# Designing a nanobody against dynein light chain

The target is dynein light chain from Cyprinoidei: MSKTLMEIYKSDMSEDMQQEALQVAFLAVNLYENENDIAVYMVKEFDRRHEGTWHCIMGSSGYFVQHQGNSLILFSVAGKRITLFRTA

The starting nanobody, numbered sequentially along its chain: QVQLQESGGGLVQPGGSLRLSCAASGSILIILLKGWYRQTPGNQRELVATIIDGGDMKYADSLKGRFTISRENAENTVYLQMNSLKPEDTAIYYCKYAVRLAPGEFRAYWGQGTQVTVSS

Folding the sequences together gives this model.
């Protein structure tokens, strides 16, 4: 039995949108092993569900992003670090 | 708690067919993904097929046209129809359910596996 570890590190999203991001990411990591494919899935799903242009960064690195309000989440699912946000 | 019950494996001749099934029981909020994987000794589990809640299906490229995933939502059951079986399909086949048990609670469950053996 394997419990999927999840942790939200930073977010300005509503609680409902945070739960949506967790669920979409959980599905993505269970569909794909490659982090690029996971990021693509996250972006396509959020582009489909929400307005704006969405972006996803996988992994740990030095970065800074400017984003629309109420659109940023930095979290992990199954040990994979994910940053999801909207511009424009 | 969720439990998976696999069935349908066995010994079959080359060119034959088998249908695997896997039923889930227990308290589940949402089933997000159902799938089949297979494993040979000394190798990692490999994807065979998945079907997500919305019905979209994904297959391993090498298996297209011979294997079909399907589901029965009323019974929380997933099937794998395997046709034109070859000796290279010999493996332990595992079902997988990825589920949401409650808000913020997600888990992947695996069956115990069912042996499929294709030999003359």
């Amino acid at each position: 039995m394997s419990k999927t570890l999840m942790e939200i590190y930073k977010s300005d999203m509503s609680e409902d949108m945070q739960q949506e991001a967790l669920q979409v990411a959980f599905l993505a990591v269970n569909l794909y092993e490659n982090e690029n494919d996971i990021a693509v899935y996250m972006v396509k799903e959020f582009d489909r569900r929400h307005e704006g242009t969405w972006h996803c960064i996988m992994g740990s690195s030095g970065y800074f992003v400017q984003h629309q309000g109420n659109s940023l989440i930095l979290f992990s699912v199954a040990g994979k670090r994910i940053t999801l946000f909207r511009t424009a | 708690q969720v439990q998976l019950q696999e069935s349908g494996g066995g010994l079959v001749q080359p060119g034959g067919s088998l249908r695997l099934s896997c039923a889930a029981s227990g308290s589940i909020l949402i089933i997000l993904l159902k799938g089949w994987y297979r494993q040979t000794p000394g190798n990692q589990r490999e994807l065979v097929a998945t079907i997500i809640d919305g019905g979209d299906m994904k297959y391993a490229d090498s298996l297209k046209g011979r294997f079909t995933i399907s589901r029965e939502n009323a019974e929380n059951t997933v099937y794998l129809q395997m046709n034109s079986l070859k000796p290279e399909d010999t493996a332990i086949y595992y079902c997988k359910y990825a589920v949401r048990l409650a808000p913020g609670e997600f888990r992947a469950y695996w069956g115990q596996g069912t042996q499929v053996t294709v030999s003359s």

All structures here were computed, and every statement about binding is a prediction from a modelled interface, not a measurement.

## CDR3 and the target's N-terminus

In round 1, after Arg107Asn in the binder's CDR3, the predicted affinity was higher. Arg107 had lain against the target's Lys3, placing positive charges close together. Asn107 still touched Lys3 and added a hydrogen bond to the backbone of the target's Ser2. Relief of repulsion and the new bond probably both helped, and this design became the running best.

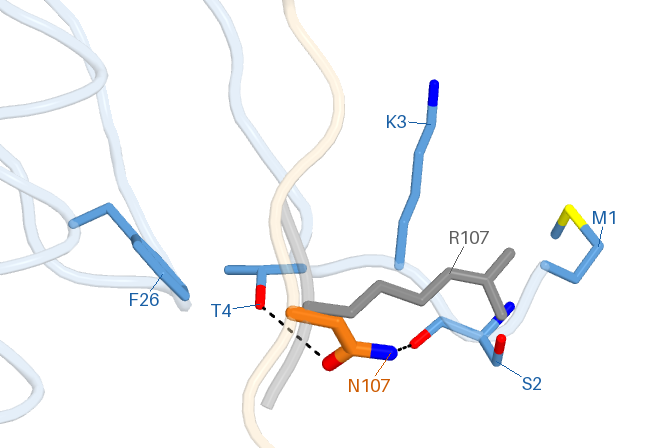
Arg107Asn near the target's Ser2, Lys3 and Thr4, with the old side chain in gray, the new one in orange and target residues in blue. The close-ups each come from a single predicted structure, whose polar contacts are dashed; the text follows the consensus of the predictions, so the two can differ.

Round 2 modified the binder through Phe106Arg, and its predicted affinity fell sharply. Phe106 had nestled among the target's Met6, Leu22, Gln23 and Phe26, while its backbone hydrogen-bonded to that of Thr4. The variant could not be placed reliably on the target and was dropped. A flexible, charged side chain is presumably a poor replacement for a ring in such largely nonpolar surroundings.

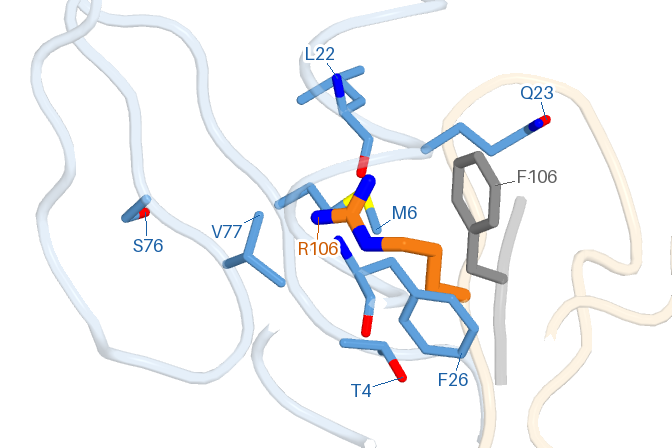
Phe106Arg laid onto the earlier design's pose, among the target's Thr4, Met6, Leu22, Gln23 and Phe26.

Round 3 tested Ala108Val, and predicted binding moved in neither direction. Ala108 had only grazed the target's Thr4, Phe26 and Asn30, whereas valine rested against Phe26. The binder's Glu105 gained a salt bridge to the target's Lys3, but Asn107 lost its bond to Ser2. These changes may have cancelled, and alanine stayed.

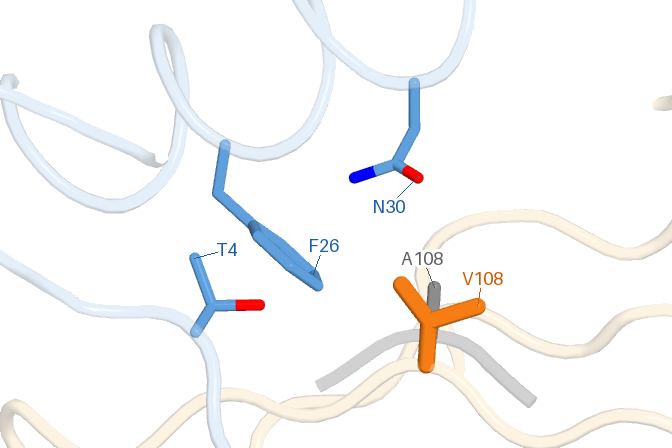
Ala108Val beside the target's Thr4, Phe26 and Asn30.

## CDR1 and CDR3 against the target's helix

With Leu33Asp, Ala98Val and Ala108Ser in round 4, predicted binding came out far weaker than for the running best. In CDR1, Leu33 had covered the target's Leu27, Asn30 and Leu31, while Ala98 in CDR3 sat against Phe26 and Asn30. No dependable complex emerged, and the set was discarded. A carboxylate facing leucines and crowding at position 98 are both plausible causes, but the round cannot separate the substitutions.

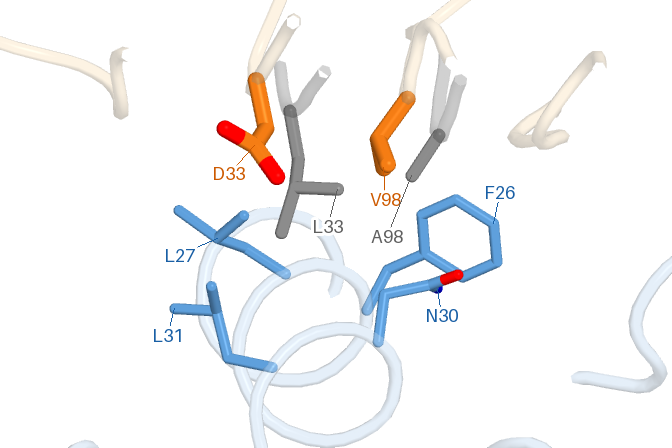
Ala98Val and Leu33Asp facing the target's Phe26, Leu27, Asn30 and Leu31.

After Phe106Tyr in round 5, the predicted affinity was higher. Tyrosine preserved the backbone pairing with the target's Thr4 and the contacts with Met6, Gln23 and Phe26, and it added hydrogen bonding to Thr4 and Gln23. Contact with Leu22 lapsed, as did the bond from the binder's Gly104 backbone to the target's Gln19. A ring that also offers a polar group seems to suit this site, and Tyr106 was carried forward.

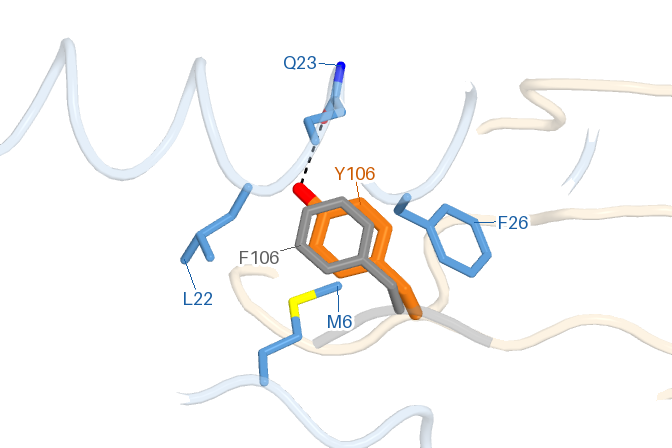
Phe106Tyr among the target's Met6, Leu22, Gln23 and Phe26.

Round 6 introduced Val99Tyr into CDR3, and the predicted affinity dropped steeply. Valine had only brushed the target's Phe26, and the much larger tyrosine merely brushed Met1 and Phe26. Meanwhile, the binder's Lys96 lost a hydrogen bond to the backbone of the target's Asn30. The ring may have disturbed the loop, although the contacts hardly explain so large a loss. Val99 stayed.

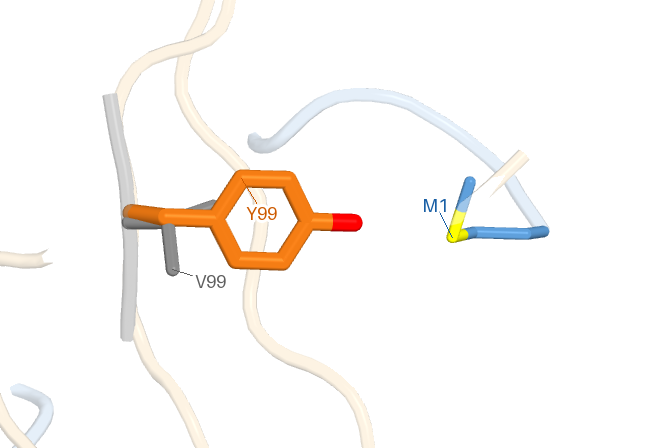
Val99Tyr near the target's Met1.

## CDR2 and the CDR3 loop

Round 7 combined Asp53Asn, Val99Thr and Asn107Glu, and predicted binding went down. Position 53, in CDR2, made no lasting contact in either form, and Thr99 grazed the target's Phe26 as valine had. Glu107 lay against the target's Ser2 and Lys3, exchanging the hydrogen bond to Ser2 for one to Thr4, and the binder's Leu101 came to touch Lys3. These contacts do not account for the decline, and none of the substitutions was kept.

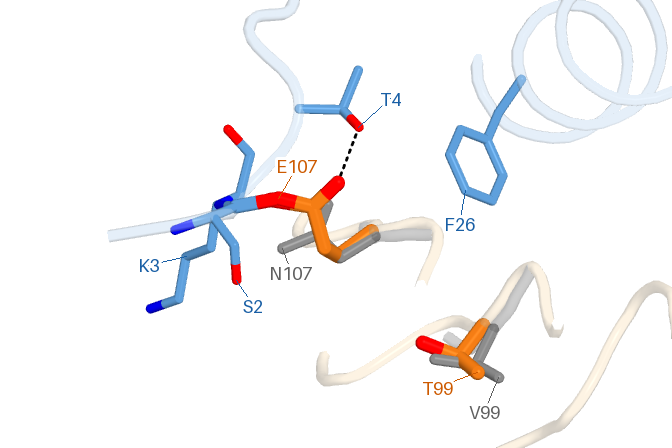
Asn107Glu and Val99Thr with the target's Ser2, Lys3, Thr4 and Phe26.

With Ile52Thr, Val99Thr and Asn107Glu in round 8, predicted binding was far weaker than for the running best. Ile52 in CDR2 had rested on the target's Leu27 and Leu31, but threonine held neither. The binder's Leu33 also lost Leu27, and Arg100 lost its hydrogen bond to the target's Gln23. Thr99 still grazed Phe26, and Glu107 bonded to the backbone of Lys3 and Thr4.

The set was dropped. Since it differed from round 7 only at positions 52 and 53, the steeper fall suggests that a small polar residue at 52 serves the target's leucines poorly.

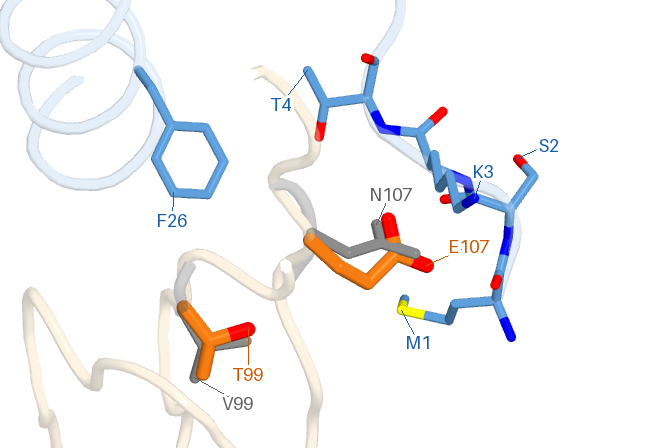
Asn107Glu and Val99Thr with the target's Met1, Ser2, Lys3, Thr4 and Phe26.

After Leu101Tyr in round 9, the predicted affinity was about the same. Leucine had made no sustained contact, while tyrosine reached the target's Lys3. However, the binder's Arg100 lost its bond to the target's Gln23, perhaps offsetting the gain. Leu101 was retained.

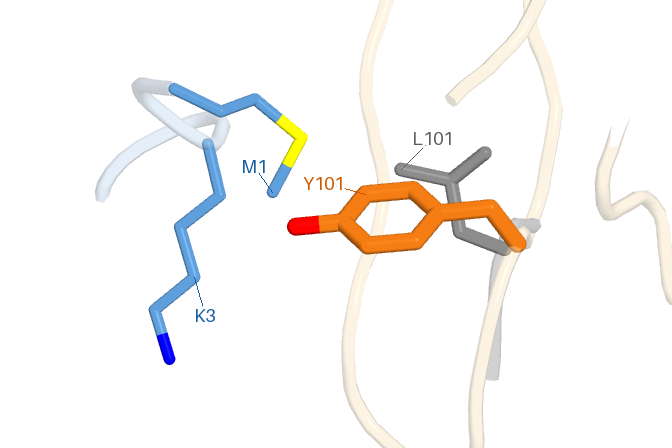
Leu101Tyr near the target's Met1 and Lys3.

Round 10 altered the binder through Tyr106Ser, and its predicted affinity fell a long way. Serine kept the backbone pairing with the target's Thr4 and still touched Phe26, but gave up Met6 and Gln23. The binder's Leu32 lost Gln23 too. Taken with rounds 2 and 5, this suggests that a hydroxyl is useful here when an aromatic ring fills the space beneath it. Tyr106 stayed.

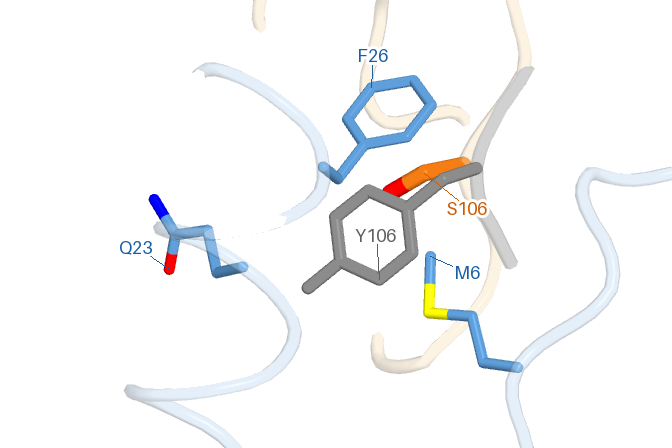
Tyr106Ser among the target's Met6, Gln23 and Phe26.

## CDR1 and CDR2 around the target's Leu27 and Leu31

Round 11 brought together Leu29Ser, Ile30Leu and Lys58Arg, and predicted binding went up. In CDR1, position 29 remained without a regular partner, and Leu30 made a faint new contact with the target's Gln23. In CDR2, Arg58 lay against the target's Tyr32 as lysine had, and also hydrogen-bonded to the backbone of Leu31. Arginine's broad guanidinium group suits such a double role, but its share of the gain was not isolated. All three substitutions entered the running best.

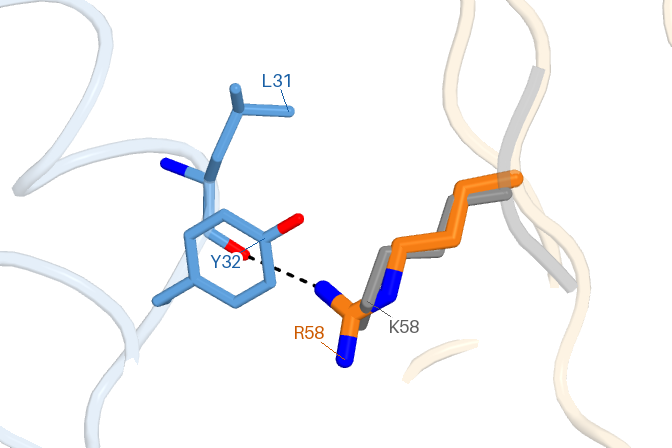
Lys58Arg beside the target's Leu31 and Tyr32.

With Gly54Asn in round 12, predicted binding was about equal to that of the running best. Neither residue at this CDR2 position engaged the target. The binder's Leu33 picked up contact with the target's Asn30, to no evident benefit, and glycine stayed.

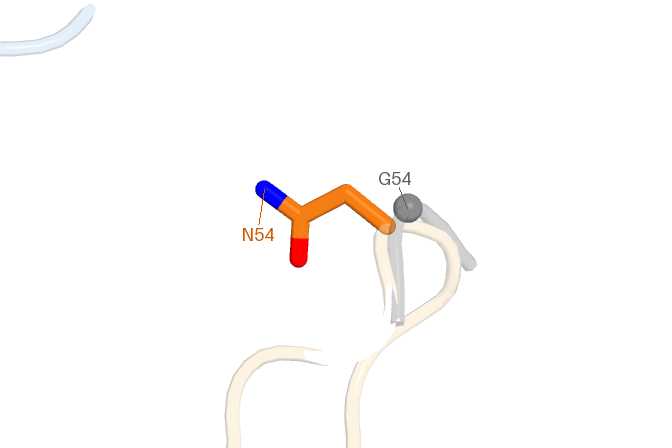
Gly54Asn, with no target residue close enough to be drawn.

After Ile52Leu in round 13, the predicted affinity was lower. Leucine met the target's Leu27 and Leu31 just as isoleucine had, so the contacts offer no explanation. These side chains are equal in size but branch differently, which suggests that shape matters here as well as hydrophobicity. Ile52 was kept.

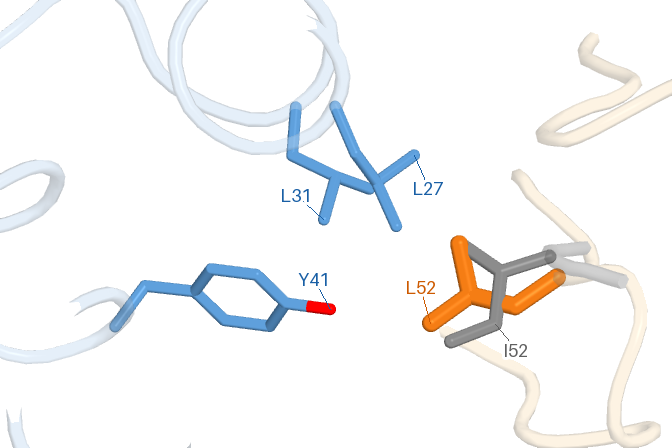
Ile52Leu near the target's Leu27, Leu31 and Tyr41.

Round 14 changed CDR1 through Lys34Gln, and the predicted affinity held steady. Neither side chain made a persistent contact with the target, which probably explains why removing the charge mattered little. Lys34 remained.

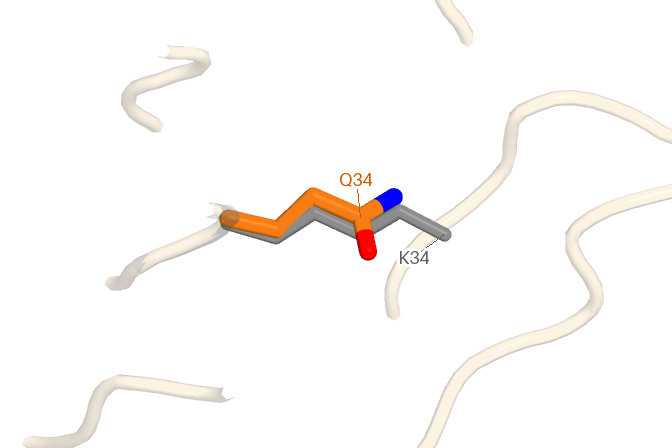
Lys34Gln, with no target residue within drawing range.

## CDR2 and CDR3 along the target's helix

Round 15 tested Asp53Tyr, Gly54Asn and Arg100Leu, and predicted binding showed no clear shift. Unlike aspartate, Tyr53 reached the target, resting on Leu27 and hydrogen-bonding to Arg49. Asn54 found no partner, and the binder's Leu33 again gained the target's Asn30. Leu100 only skimmed the target's Gln23, to which arginine had bonded. Gains in CDR2 may have balanced that loss, and the set was not adopted.

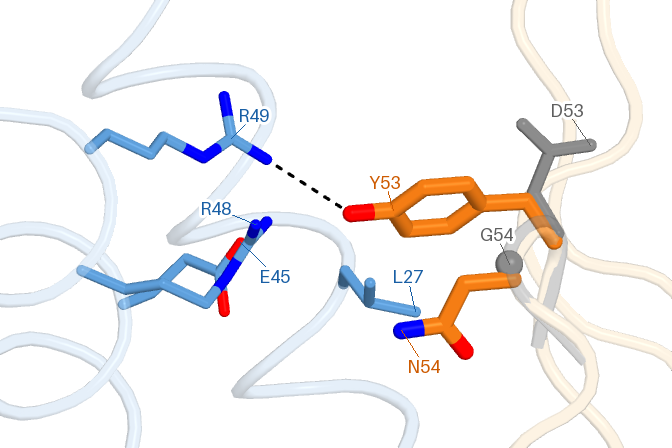
Asp53Tyr and Gly54Asn near the target's Leu27, Glu45, Arg48 and Arg49.

With Ile52Val, Ala98Leu and Ala108Tyr in round 16, predicted binding came out much weaker than for the running best. The set shortened the side chain covering the target's Leu27 and Leu31, and enlarged both alanines near Phe26 and Asn30. Modelling gave no trustworthy arrangement, and the design was discarded. As in round 4, crowding at position 98 is a possible cause that was never tested alone.

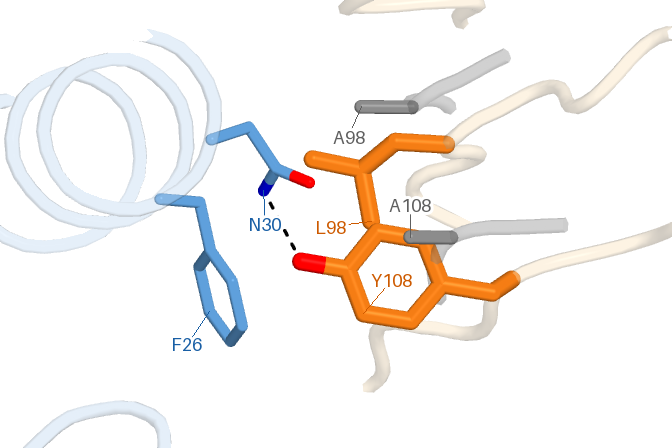
Ala108Tyr and Ala98Leu beside the target's Phe26 and Asn30.

After Arg100Ser in round 17, the predicted affinity was lower. Arginine had hydrogen-bonded to the target's Gln23, whereas the short serine made no lasting contact. This supports a role for that bond, whose loss in rounds 9 and 15 may have been masked by new contacts elsewhere. Arg100 stayed.

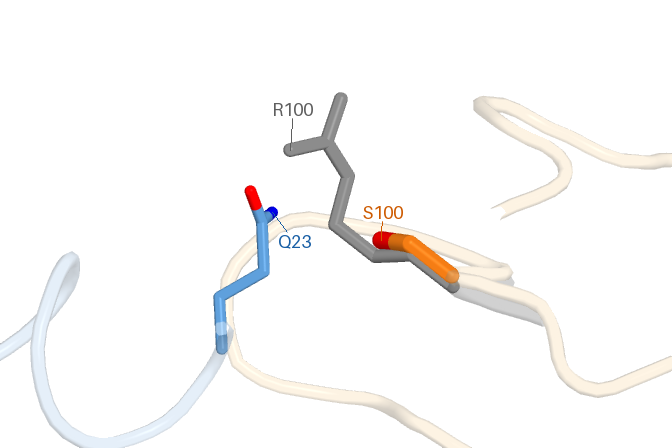
Arg100Ser near the target's Gln23.

## The interface as a whole

The best design overall came from round 11 and carried Leu29Ser, Ile30Leu, Lys58Arg, Phe106Tyr and Arg107Asn. Its interface was modelled with confidence, and it was predicted to bind far better than the starting nanobody.

Its sequence: QVQLQESGGGLVQPGGSLRLSCAASGSISLILLKGWYRQTPGNQRELVATIIDGGDMRYADSLKGRFTISRENAENTVYLQMNSLKPEDTAIYYCKYAVRLAPGEYNAYWGQGTQVTVSS

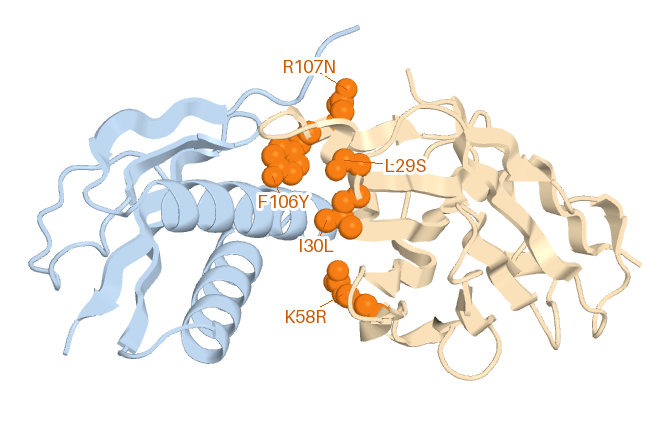
The final complex, with the target in pale blue, the binder in pale orange and side chains that differ from the start as orange spheres.

The predictions favor an aromatic residue at binder position 106, preferably tyrosine, which fits against the target's Met6 and Phe26 and bonds to Gln23 while its backbone pairs with Thr4. They also favor nonpolar cover along the target's helix: the binder's Leu32 and Ala98 on Phe26, and Leu33 and Ile52 on Leu27 and Leu31. Around this core, the preferred design has polar side chains that reach a partner: Asn107 to the target's Ser2, Arg100 to Gln23, Lys96 to Asn30 and Arg58 to Leu31.

The predictions argue against losing the ring at 106, putting positive charge at 107 beside the target's Lys3, placing tyrosine at 99, shortening Arg100 to serine, or replacing Ile52, even with leucine. Charge at 33 and extra bulk at 98 also look unfavorable, although that evidence comes only from combined substitutions.